Mutating a nanobody against a HicA family toxin

A tryptophan on a beta strand stands out at this site on a HicA family toxin, part of a type II toxin-antitoxin system from Actinomycetes. All structures and changes in binding described here come from computation, not experiment.

Target sequence: MVTEEPTRSVVRRLRKAGFARISTDGRHSKWAHPSGVWVAVPESHRMISPGVVRKINQTIQLSKDAMS

Starting nanobody: EVQLVESGGGLVQAGGSLRLFCAASGFTVSDYAVAWLRQAPGKRREWVATIFFTGFPMYADSVKDRFTISRDNAKNTVSLQMNSLKPEDTAIYFCARSGGSPGDPPATGKWYWGQGTQVTVSS

Residues are numbered sequentially along each chain, not by an antibody scheme. Initially, the nanobody's CDR2 loop covers the target's strands around I22, CDR3 reaches the tryptophan, W38, and framework residue W47 rests on target P34 and M67. Each round mutates the working design, the best one so far.

What does F53->I do, given that this CDR2 phenylalanine lies against target I22, K30 and W38? Predicted affinity falls sharply, and no reliable binding pose emerges. A short, branched side chain probably cannot span the three residues that the ring does.

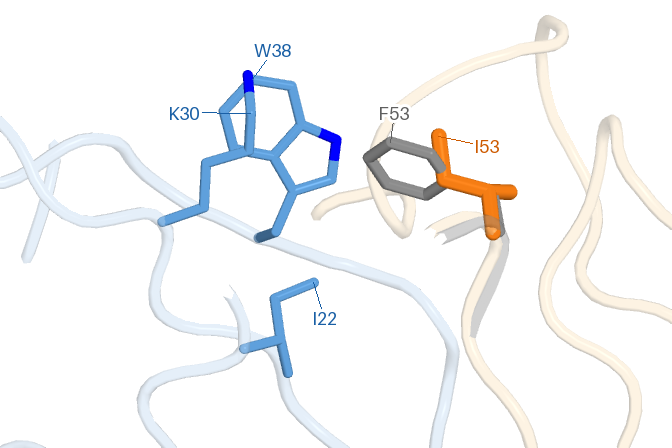
F53->I is overlaid on the earlier pose, with the old side chain gray, the new one orange, and target I22, K30 and W38 blue. Dashes in these pictures mark polar contacts in a single prediction; the text follows the consensus of the predictions, so the two can differ.

Nearby, binder F56 leans on target I22, so how does F56->P fare? It is predicted to be strongly deleterious, and the nanobody cannot be placed with confidence. Proline removes the aromatic ring and constrains the backbone, and either could be responsible.

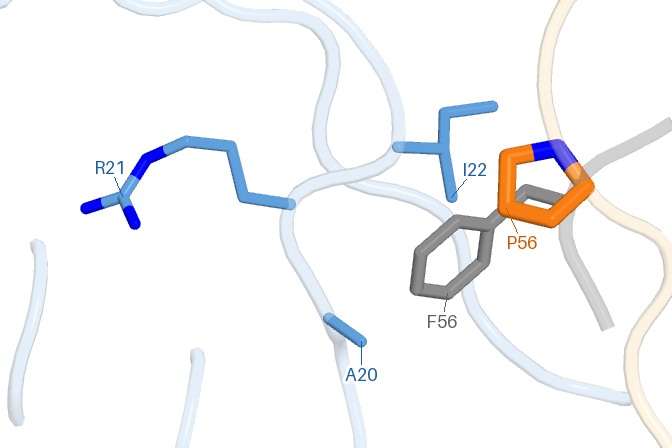
F56->P is shown beside target A20, R21 and I22.

What if T50->V, F52->S and F56->M come together, when T50 hydrogen-bonds to the backbone of target P34, F52 covers target I22 and A32 through P34, and F56 meets I22? The variant is far inferior by the score and has no dependable pose. Losing a hydroxyl and two rings is plausibly costly, though their shares cannot be separated.

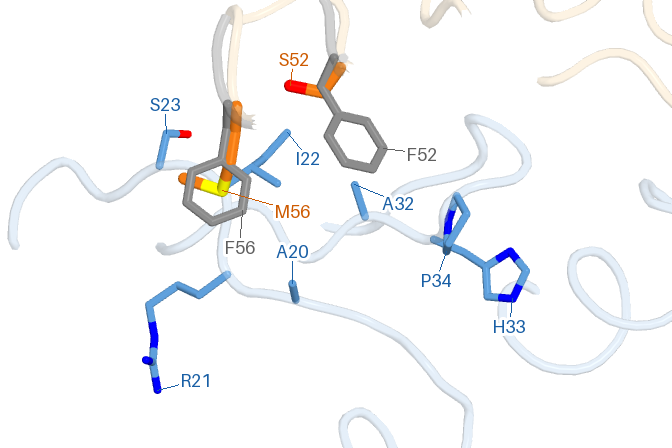
F52->S and F56->M are overlaid on the earlier pose near target I22, A32 and P34.

In CDR3, G103 only grazes target W38; does G103->P matter? It is predicted to be neutral and is not kept. Proline grazes W38 too, suggesting that glycine's flexibility is dispensable here.

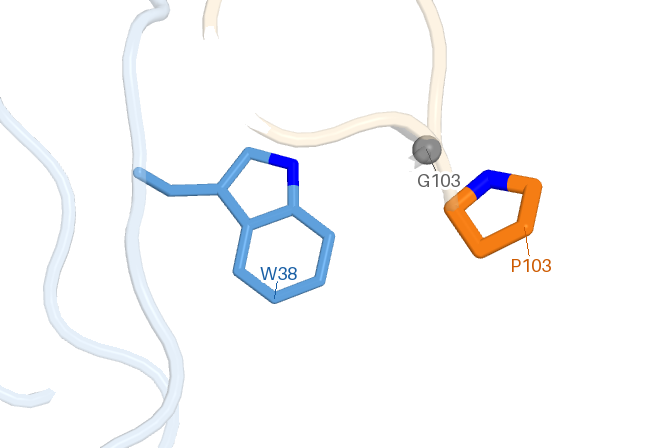
G103->P appears next to target W38.

What follows from M58->F, at a CDR2 position touching target A20 and P34? Predicted affinity rises, and F58 enters the working design. The ring keeps both contacts and adds target I22, A32 and H33, probably because its broad face fills this patch better. Binder F56 also gains target A20, while binder F52 trades P34 for G36.

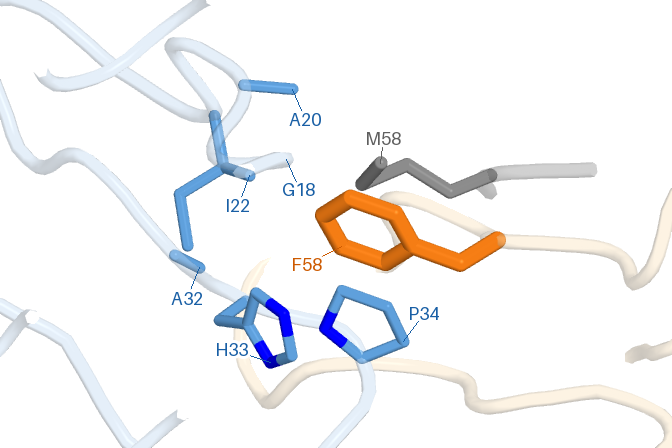
M58->F is drawn among target A20, I22, A32, H33 and P34.

How do T54->G, F58->M and D104->S fare together, with T54 against target I22, F58 on the patch just described and D104 brushing target W38? The modelled interface deteriorates badly, leaving no trustworthy pose. Giving up the ring may contribute, but methionine served in the starting design, so the other mutations probably matter too.

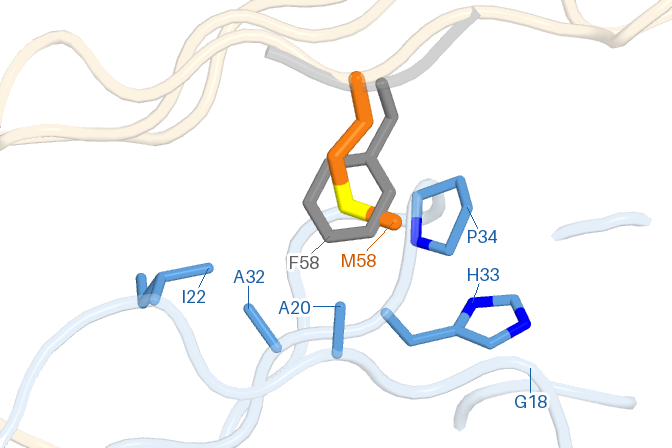
F58->M is shown with target A20, I22, A32, H33 and P34.

What about F58->L alone, replacing the ring that meets target A20, I22 and A32 through P34? Predicted affinity falls steeply, and the binding pose becomes uncertain. Hydrophobicity seems insufficient: forked leucine may fit poorly where a flat ring or slender methionine can lie.

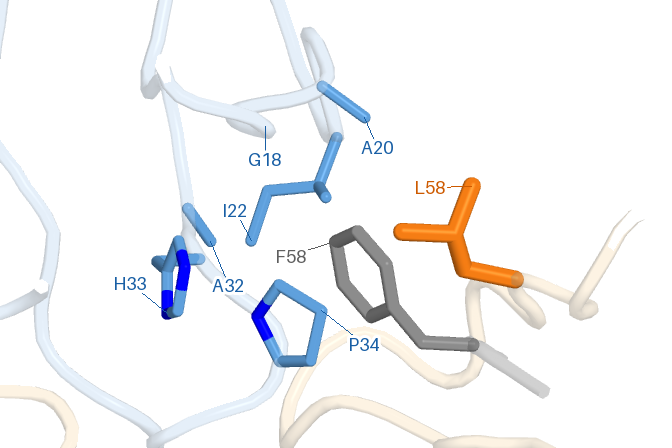
F58->L appears amid target A20, I22, A32, H33 and P34.

With binder F56 now resting on target A20 and I22, what does F56->K bring? The result is far inferior by the score, with no convincing placement. A charged lysine is probably a poor cover for two nonpolar side chains.

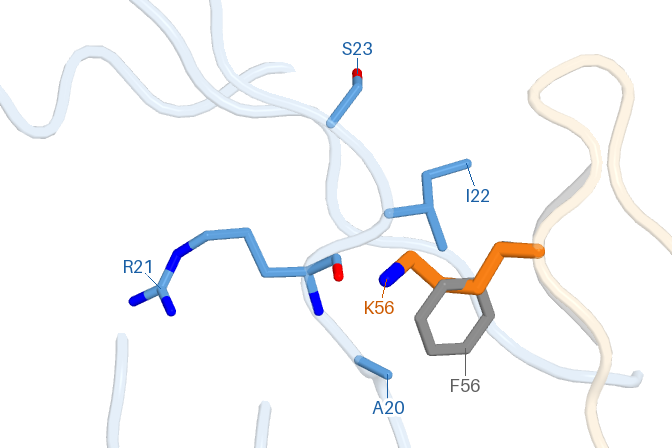
F56->K is overlaid on the earlier pose beside target A20 through S23.

Binder P105 sits against target W38, so what happens with P105->S? The modelled interface improves, and the mutation is kept. Serine only skims target W38 and K55, but the backbone of binder D104 gains a hydrogen bond to W38. Releasing proline's constraint may let the loop settle into that bond.

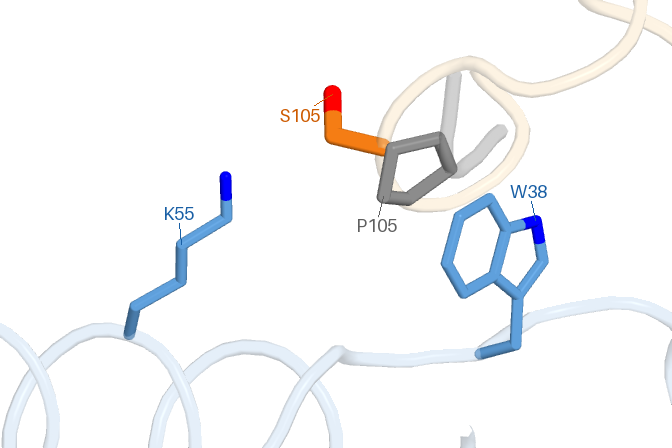
P105->S is drawn with target W38 and K55.

What comes of F52->Y, F58->I and G103->I, when the two rings jointly cover target A20, I22, A32 through P34, G36 and W38, and G103 grazes W38? The trio is predicted to be severely deleterious and yields no reliable pose. Isoleucine at 58 is a suspect, given leucine's result, but this round does not isolate it.

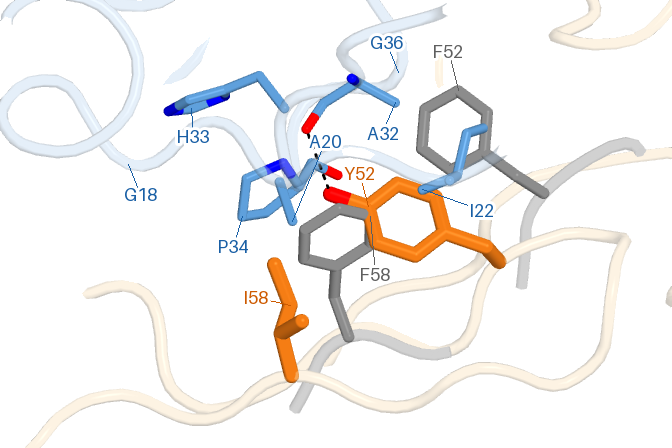
F52->Y and F58->I are shown near target A20, I22, A32, P34 and G36.

Binder F52 contacts target I22, A32, H33, G36 and W38, binder A107 brushes G36 and V37, and binder G109 has no steady partner. What do F52->M, A107->R and G109->R do? Predicted affinity rises, and all three are carried forward. Methionine retains I22, A32 and G36, R109 forms a salt bridge with target D65, and binder P106 gains G36. These contacts may outweigh placing R107 near the target's like-charged K55 and losing both the D104 hydrogen bond and binder W111's contact with G36, but no single mutation can be credited.

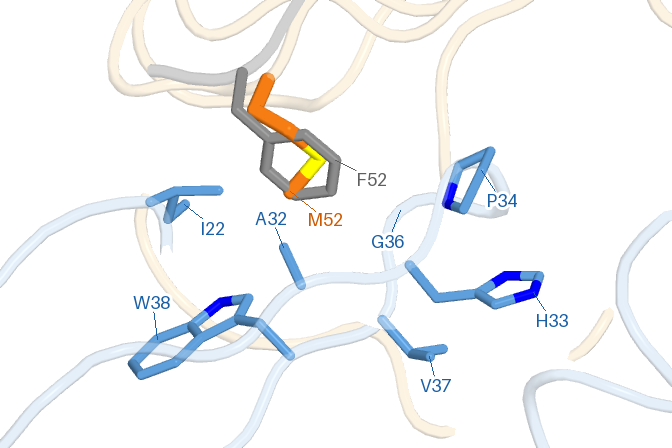
F52->M appears among target I22, A32, H33, G36 and W38.

How about P102->R, D104->S and R109->A, where P102 lacks a stable contact, D104 skims target W38 and R109 holds that salt bridge? The variant is superior by the score and becomes the working design. R102 brushes target K30 and W38, S104 still skims W38, and A109 rests on target A66. The backbone of binder S101 gains a hydrogen bond to W38, so the loop as a whole may sit better, and the salt bridge appears dispensable.

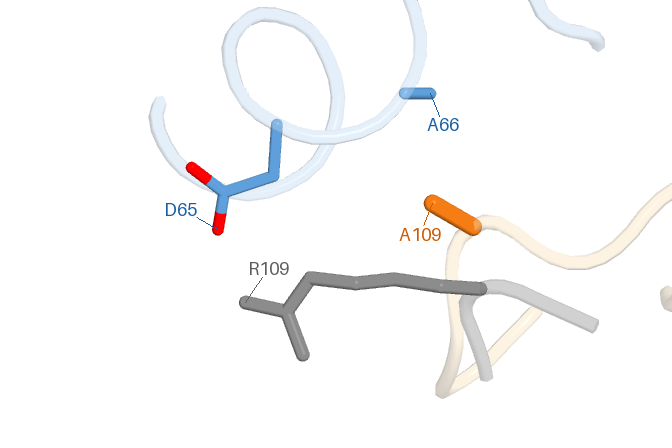
R109->A is shown beside target D65 and A66.

What does M52->I do where methionine reaches target I22, A32 and G36? The modelled interface deteriorates greatly. Isoleucine keeps only I22, binder F53 loses I22 and K30, and the S101 hydrogen bond disappears, although binder W111 gains target M67. Branching next to the backbone may shorten the reach and disturb neighbours.

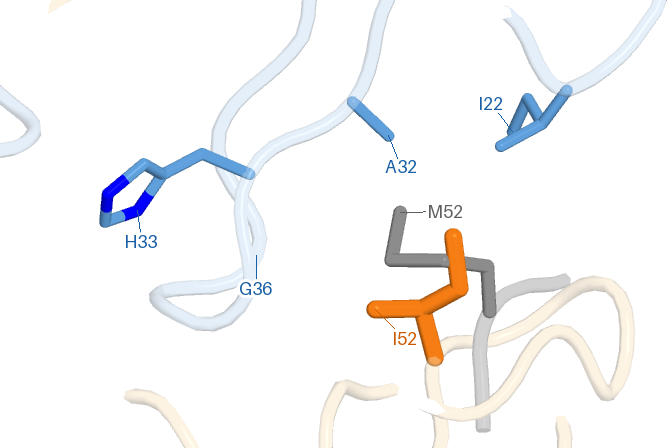
M52->I is drawn with target I22, A32, H33 and G36.

What results from F56->S, G103->N and P106->S, with F56 on target A20 and I22, G103 grazing W38 and P106 on V37? Predicted affinity falls a long way. S56 keeps only I22, N103 has no steady contact, and S106 stays on V37. Binder S105, which in the working design lies against W38 and hydrogen-bonds to its backbone, loses both interactions. The missing ring at 56 is a likely contributor, judging by earlier rounds.

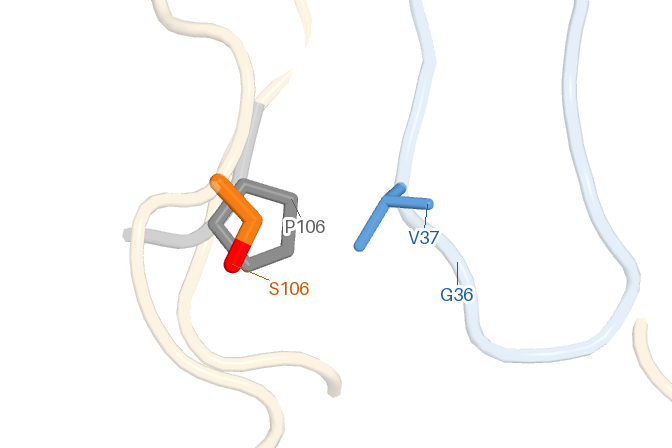
P106->S appears next to target G36 and V37.

How do F53->G, R102->W and S105->V fare, when F53 spans target I22, K30 and W38, R102 brushes the last two and S105 bonds to W38? Together they are predicted to be highly deleterious. W102 reaches I22 and W38, and binder W111 bonds to the backbone of target A66. However, G53 and V105 make no steady contact, binder M52 loses I22, and the S101 bond goes. The new ring apparently cannot offset these losses.

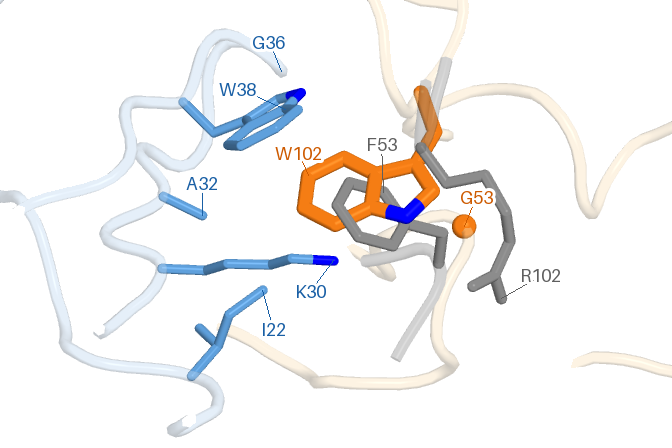
R102->W and F53->G are shown near target I22, K30 and W38.

And what of F53->L alone, at that same junction of target I22, K30 and W38? It is far inferior by the score. Leucine makes no lasting contact, and the S101 hydrogen bond is lost. As with isoleucine, a smaller aliphatic group seems unable to stand in for the ring.

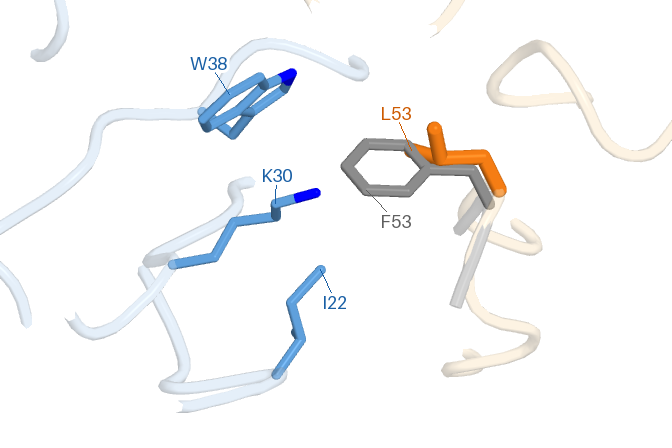
F53->L is drawn with target I22, K30 and W38.

The best design overall is far superior to the start by the score, and its interface is modelled with confidence. It carries F52->M, M58->F, P102->R, D104->S, P105->S, A107->R and G109->A.

Final nanobody: EVQLVESGGGLVQAGGSLRLFCAASGFTVSDYAVAWLRQAPGKRREWVATIMFTGFPFYADSVKDRFTISRDNAKNTVSLQMNSLKPEDTAIYFCARSGGSRGSSPRTAKWYWGQGTQVTVSS

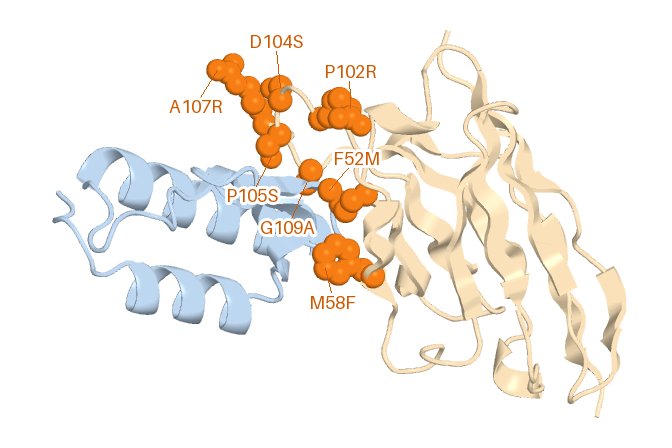
The final complex has the target in pale blue, the binder in pale orange and the mutated side chains as orange spheres.

The predictions favor an aromatic CDR2 over the target's strands: binder F53 across I22, K30 and W38, binder F56 on A20 and I22, and binder F58 on A20 and A32 through P34. Position 52 accommodates methionine or phenylalanine, while binder T50 and W47 hold target P34. In CDR3 they favor hydrogen bonds to target W38 from the S101 backbone and a serine at 105, alongside compact nonpolar contacts from binder P106 and A109 to V37 and A66. They argue against removing the rings at 53 or 56 and against branched aliphatic side chains at 52, 53 or 58.